Designing a minibinder against a Parcubacteria carbonic anhydrase

The target is a carbonic anhydrase from the Parcubacteria group, possibly one domain of the full protein.

Target sequence: MKTEFKYKNVHSCEAVVLACIDFRFWKETIKFVEEELEIESYDFPKIPGAAKAINECQNEGDVPMKCIGVPCDLHHVARIVIVNHADCGAYGGSAEFKGDLEAEQRFHESELKKAKEKIIAKYPEKEVILAFAKLVDGGESIEFVRVI

Starting binder, 67 residues: LLERIEANPRVQSLMRRLARSQADKAAYRARSGGGRPSPNERGAQERIEFLQSELPEAMQEVAEALQ

Backbone model:
């Protein structure tokens, strides 16, 4: 069977979604973005640690900042979505929190807020959406929580 | 029949996305103070036009599925 995909000959999209490379979370992140945020048209850079990569940037020309800047400047995205996740290897995993799931969530929420501050310093007109993919049901399921 | 088509989740989602893109365009226009559209306003307009072209197709597909 051949797979045919419609080509969208457009040069703008609604959002950029920066998430971690982690293979355990990418399908679920797509569903969250498309079904809960109702965003179907987006750039989707995946970088180890997501917010961590933004927070570690020294220059706007660094790759993580370009992953935000190119969508803003060339695709005119209205929204910037940053998604961190539980048990993120770039942060040393859940082991860094010794089983305190609430501490892990608060830490990632703080990281997301720091990344937001760096982004709005350059793009104050964009809406920034922060989310954390946490483990629930004893580690059986993933829930996305929006971060203020 | 038309009410059933408009109540369809896909049609409703497209209508909400269209309204959101229209709000984005208006916000960008207000931010620039008028005059020539900014790149952000033009991007929002492109998204509006795309969604406007998709909405009738989605409505027709829903109508045919209800037959």
């Amino acid at each position: 069977m051949k797979t045919e995909f419609k080509y969208k000959n457009v040069h703008s999209c609604e959002a950029v979604v920066l998430a971690c490379i982690d293979f355990r979370f990418w399908k679920e992140t797509i569903k969250f973005v498309e079904e809960e945020l109702e965003i179907e048209s987006y750039d989707f850079p995946k970088i180890p640690g997501a917010a961590k990569a933004i927070n570690e940037c020294q220059n706007e020309g660094d790759v993580p900042m370009k992953c935000i800047g190119v969508p803003c400047d060339l695709h005119h995205v209205a929204r910037i979505v940053i998604v961190n996740h539980a048990d993120c290897g770039a942060y040393g995993g859940s082991a860094e929190f010794k089983g305190d799931l609430e501490a892990e969530q608060r830490f990632h929420e703080s990281e997301l807020k720091k990344a937001k501050e760096k982004i709005i310093a350059k793009y104050p007109e964009k809406e920034v959406i922060l989310a954390f993919a946490k483990l629930v049901d004893g580690g059986e399921s993933i829930e996305f929580v929006r971060v203020i | 029949l038309l009410e059933r088509i408009e109540a369809n989740p896909r049609v409703q989602s497209l209508m909400r996305r269209l309204a959101r893109s229209q709000a984005d365009k208006a916000a960008y226009r207000a931010r620039s103070g008028g005059g020539r559209p900014s790149p952000n306003e033009r991007g929002a307009q492109e998204r509006i036009e795309f969604l406007q072209s998709e909405l009738p197709e989605a409505m027709q597909e829903v109508a045919e599925a209800l037959q």

The target's site is mostly loops, with acidic residues (Glu14, Glu38, Glu40, Glu125), basic ones (Lys6, Arg79, Lys126) and small nonpolar ones (Val10, Ala78). All structures and binding effects here come from computation, not experiment. Each design changes binder residues in the working design, the best so far, and is compared with it.

1. Q: What follows from changing arginine 16 to serine in helix 2? A: The design is predicted to bind worse. Arg16 forms a salt bridge with target Glu38, which a short, neutral serine cannot replace. The variant has no reliable pose, so this explanation is an inference.

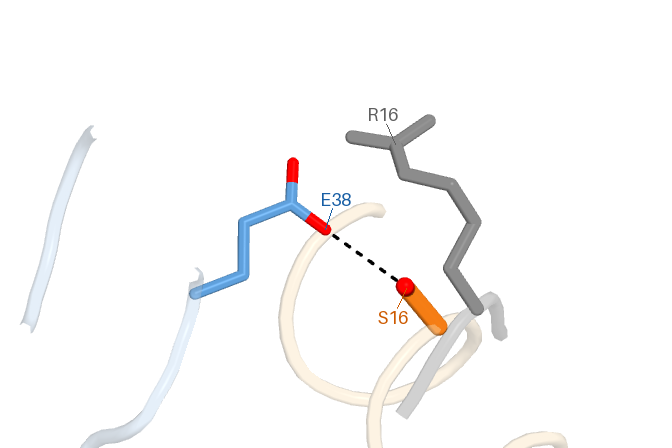
Arginine 16 to serine near target Glu38, with the old side chain gray, the new one orange and the target blue. In every panel, a dashed line is a polar contact in that particular model; the text goes by what most predictions agree on, which may be fewer bonds.

2. Q: What about glycine 43 to tyrosine in helix 3? A: It is predicted to bind worse, and its placement is uncertain. The Gly43 backbone hydrogen-bonds to target Ser12, an approach that may leave little room for a ring.

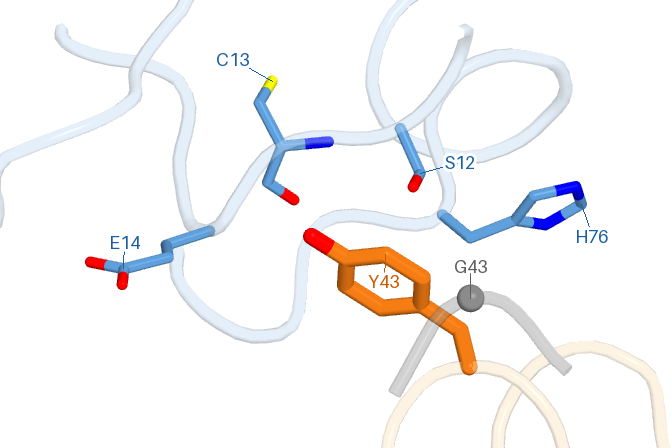
Glycine 43 to tyrosine, with target Ser12, Cys13, Glu14 and His76.

3. Q: How do arginine 31 to asparagine, glycine 43 to tyrosine and phenylalanine 50 to tyrosine fare together? A: They are predicted to bind far worse, with no dependable pose. Besides Gly43's hydrogen bond, they put at risk Arg31's contact with target Glu125 and Phe50's with target Lys8 and Val10. The two added changes cannot be separated.

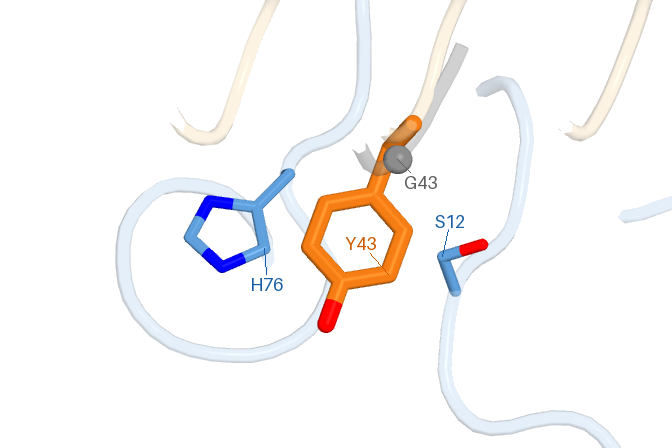
Glycine 43 to tyrosine, with target Ser12 and His76.

4. Q: And lysine 25 to arginine, arginine 31 to alanine and asparagine 40 to glutamate? A: This design is predicted to bind far worse and cannot be placed reliably. Lys25 has no consistent partner, but Arg31 rests against target Glu125 and Asn40 hydrogen-bonds to target Lys126. Disturbing either could contribute.

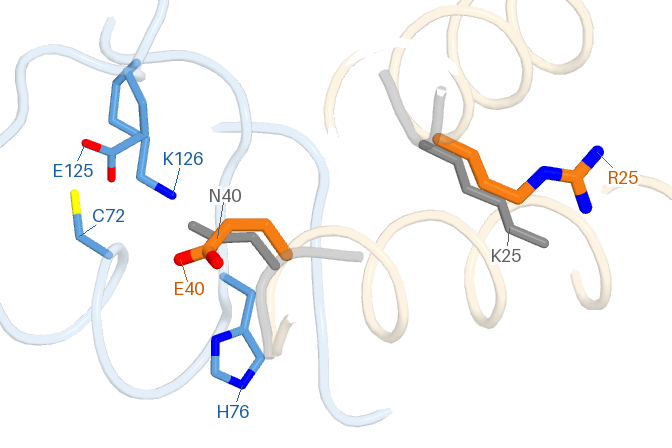
Asparagine 40 to glutamate and lysine 25 to arginine, with target His76, Glu125 and Lys126.

5. Q: What does serine 13 to lysine do in helix 2? A: The result is predicted to bind better and becomes the working design. Ser13 only grazes target Glu38. Lys13 lies along target Glu38 and Glu40, salt-bridges the latter and hydrogen-bonds to the Glu34 backbone. A long, positive side chain appears to suit this acidic patch. Binder Arg17 also gains a salt bridge with target Glu14.

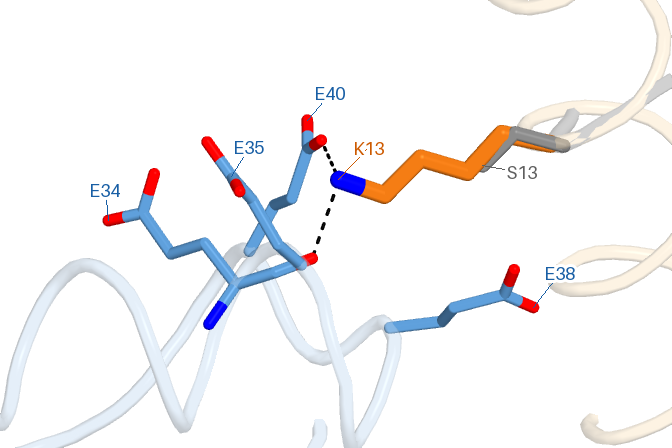
Serine 13 to lysine, with target Glu34, Glu38 and Glu40.

6. Q: What about glutamate 3 to proline in helix 1 with tyrosine 28 to phenylalanine in helix 2? A: The pair is predicted to bind better, and both are kept. Position 3 has no lasting target contact either way. Phe28 retains tyrosine's contact with target Glu125 and, like binder Asp24, now meets target Ala78. Dropping the hydroxyl may suit that nonpolar spot, though neither change is isolated.

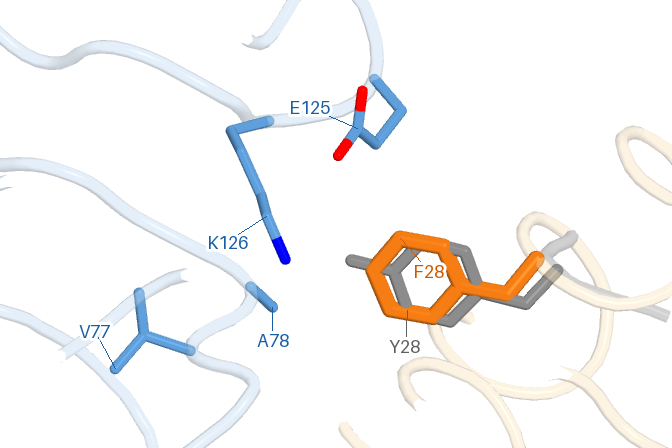
Tyrosine 28 to phenylalanine, with target Ala78 and Glu125.

7. Q: How does arginine 47 to phenylalanine fare in helix 3? A: It is predicted to bind far worse, without a trustworthy pose. Arg47 lies against target Ser12, Cys13 and Glu14 and hydrogen-bonds to the Cys13 and His76 backbones. Phenylalanine cannot make those bonds and, in this working design, apparently does not compensate.

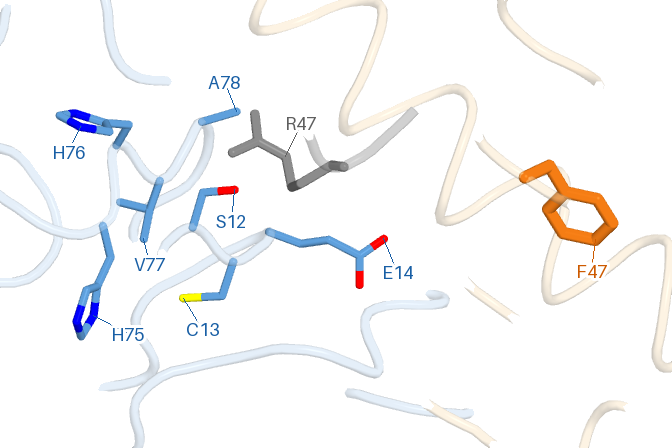
Arginine 47 to phenylalanine, overlaid on the earlier pose, with target Cys13, Glu14 and His76.

8. Q: What if phenylalanine 28 to tyrosine accompanies arginine 47 to phenylalanine? A: Again the design is predicted to bind far worse, with its placement unresolved. Restoring the hydroxyl near target Ala78 does not offset replacing Arg47.

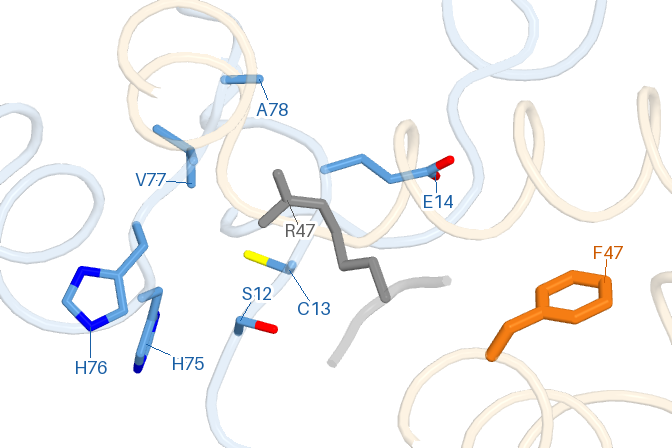
Arginine 47 to phenylalanine, overlaid on the earlier pose, with target Ser12, Cys13 and His76.

9. Q: What comes of lysine 13 to histidine with glutamate 57 to aspartate? A: The pair is predicted to bind worse. His13 still touches target Glu38 and Glu40, but trades the salt bridge for a hydrogen bond and loses the Glu34 backbone. In helix 3, Asp57 loses Glu57's salt bridge with target Lys6. Shorter reach may matter at both positions.

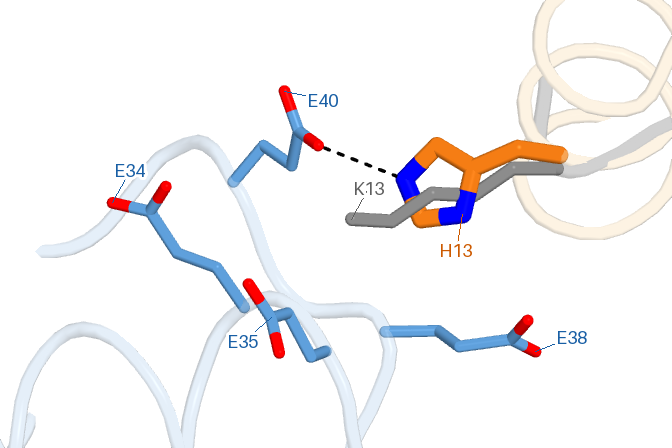
Lysine 13 to histidine, with target Glu34, Glu38 and Glu40.

10. Q: And asparagine 40 to aspartate with arginine 47 to phenylalanine? A: This is predicted to bind far worse, and no convincing pose emerges. Offering target Lys126 a negative charge does not make up for replacing Arg47.

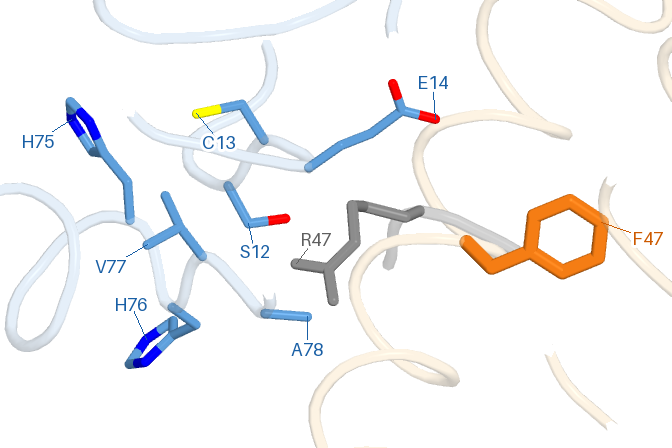
Arginine 47 to phenylalanine, with target Cys13, Glu14 and His76.

11. Q: What does asparagine 40 to aspartate do alone, in helix 3? A: It is predicted to bind about as well and is not kept. The hydrogen bond with target Lys126 becomes a salt bridge, but the new charge sits near target Glu125, which also loses contact with binder Phe28. These effects may cancel.

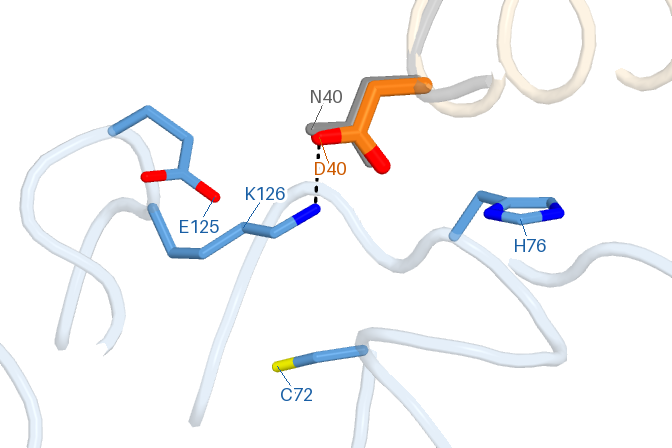
Asparagine 40 to aspartate, with target Glu125 and Lys126.

12. Q: How do phenylalanine 28 to tyrosine, asparagine 40 to aspartate and arginine 47 to phenylalanine combine? A: They are predicted to bind far worse. The pose is too uncertain to read, but the result matches the earlier designs lacking Arg47.

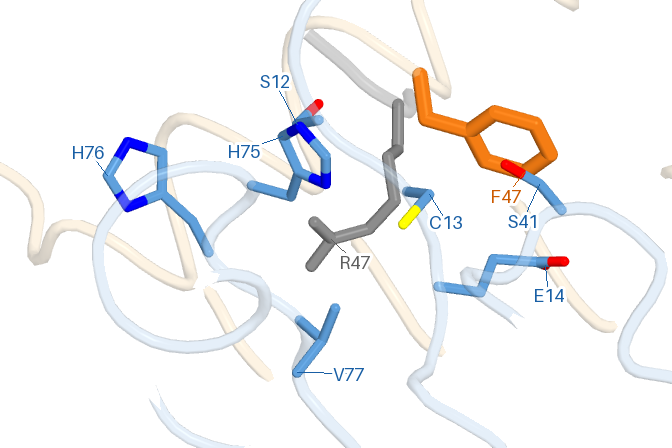
Arginine 47 to phenylalanine, with target Cys13, Glu14 and Ser41.

13. Q: What about aspartate 24 to arginine in helix 2? A: The design is predicted to bind far worse, with no settled placement. Asp24 touches target Ala78 and salt-bridges target Arg79, so a bulky positive residue probably turns attraction into repulsion.

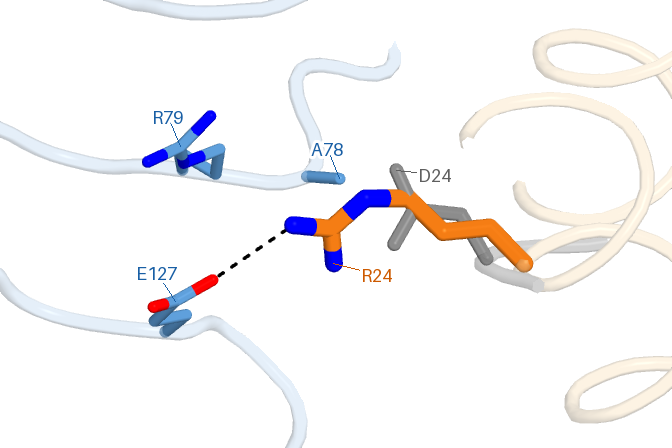
Aspartate 24 to arginine, with target Ala78, Arg79 and Glu127.

14. Q: What follows from changing lysine 13 to serine? A: The reversal is predicted to bind worse. Serine merely brushes target Glu38, giving up the bonds to Glu34 and Glu40. Binder Arg17 and Glu57 also lose their salt bridges with target Glu14 and Lys6, respectively. This agrees with design 5.

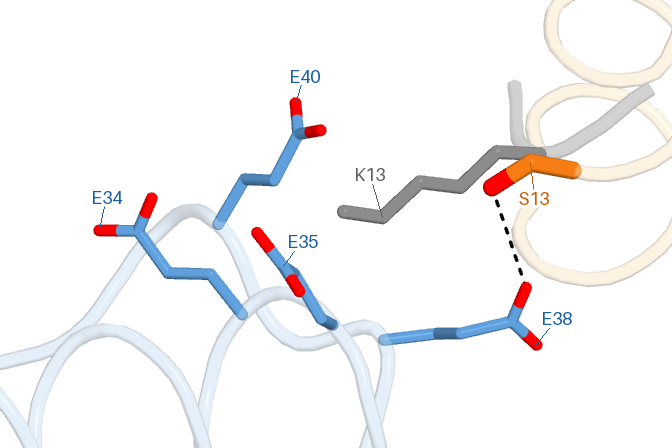
Lysine 13 to serine, with target Glu34, Glu38 and Glu40.

15. Q: How do asparagine 40 to aspartate, arginine 47 to phenylalanine and proline 56 to alanine combine in helix 3? A: They are predicted to bind better, and all enter the working design. Asp40 salt-bridges target Lys126 and hydrogen-bonds to His76, though still near Glu125. Phe47 lacks arginine's backbone bonds but covers target Ser12, Cys13, Glu14 and now Ser41. Only Ala56 distinguishes this from design 10, yet neither it nor proline steadily touches the target, so its contacts do not explain the difference. Removing proline may relax the helix and let the ring seat.

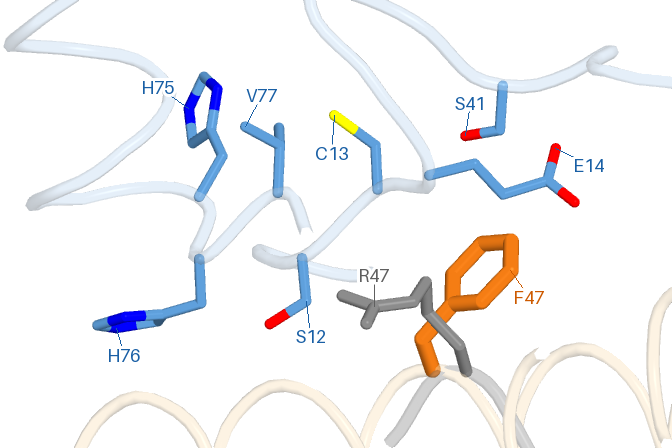
Arginine 47 to phenylalanine, with target Ser12, Cys13, Glu14 and Ser41.

16. Q: What about arginine 17 to glutamate, aspartate 40 to leucine and phenylalanine 50 to isoleucine? A: The design is predicted to bind far worse and lacks a credible pose. Glu17 would face target Glu14 and Glu40, arginine's salt-bridge partners. Leucine cannot pair with target Lys126, and isoleucine may cover target Lys8 and Val10 less well. Each change's share is unknown.

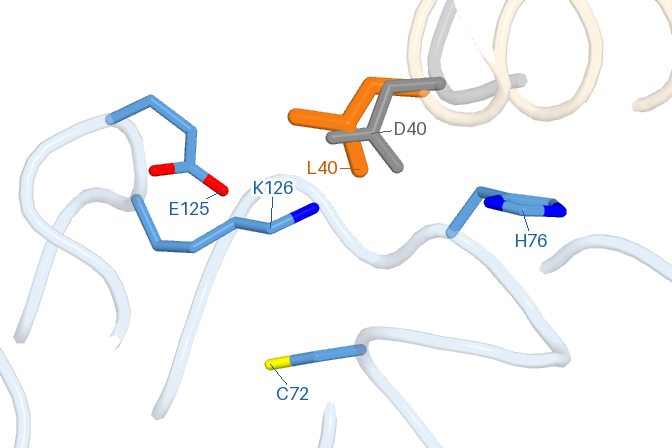
Aspartate 40 to leucine, overlaid on the earlier pose, with target His76 and Lys126.

17. Q: What does aspartate 40 to threonine do? A: It is predicted to bind worse. Thr40 only skims target His76 and Lys126, and losing aspartate's hydrogen bond and salt bridge probably outweighs any relief from target Glu125.

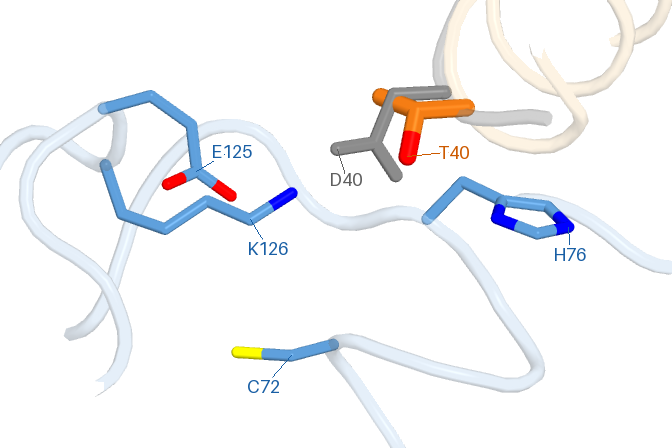
Aspartate 40 to threonine, with target His76, Glu125 and Lys126.

Design 15 is the best overall and is predicted to bind far better than the start, with a confidently modelled interface. It carries Pro3, Lys13, Phe28, Asp40, Phe47 and Ala56.

Final sequence: LLPRIEANPRVQKLMRRLARSQADKAAFRARSGGGRPSPDERGAQEFIEFLQSELAEAMQEVAEALQ

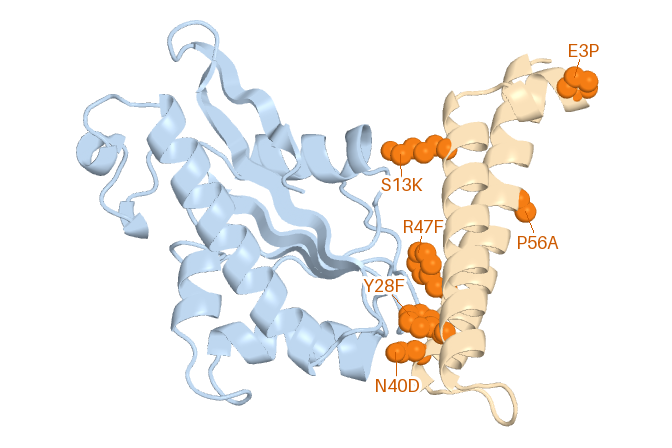
The final complex, with the target pale blue, the binder pale orange and side chains that differ from the start as orange spheres.

On binder helix 2, the predictions favor long, positive side chains at 13, 16, 17 and 20, facing target Glu14, Glu38 and Glu40. Further along, they favor an acid at 24 for target Arg79, with Phe28 against target Ala78 and Arg31 against target Glu125.

On helix 3, they favor aspartate or asparagine at 40 for target Lys126, glycine at 43 beside target Ser12, and phenylalanine at 50 over target Lys8 and Val10. Glu46 hydrogen-bonds to that same loop, while Glu54 and Glu57 pair with target Lys6. Positions 20, 46 and 54 are never varied, so their roles rest on modelled contacts alone.

The predictions argue against short side chains at 13 and 16, reversed charge at 24 and probably 17, threonine at 40 and bulk at 43. At 47 they favor arginine while Pro56 remains, and phenylalanine only in the design that also has Ala56 and Asp40.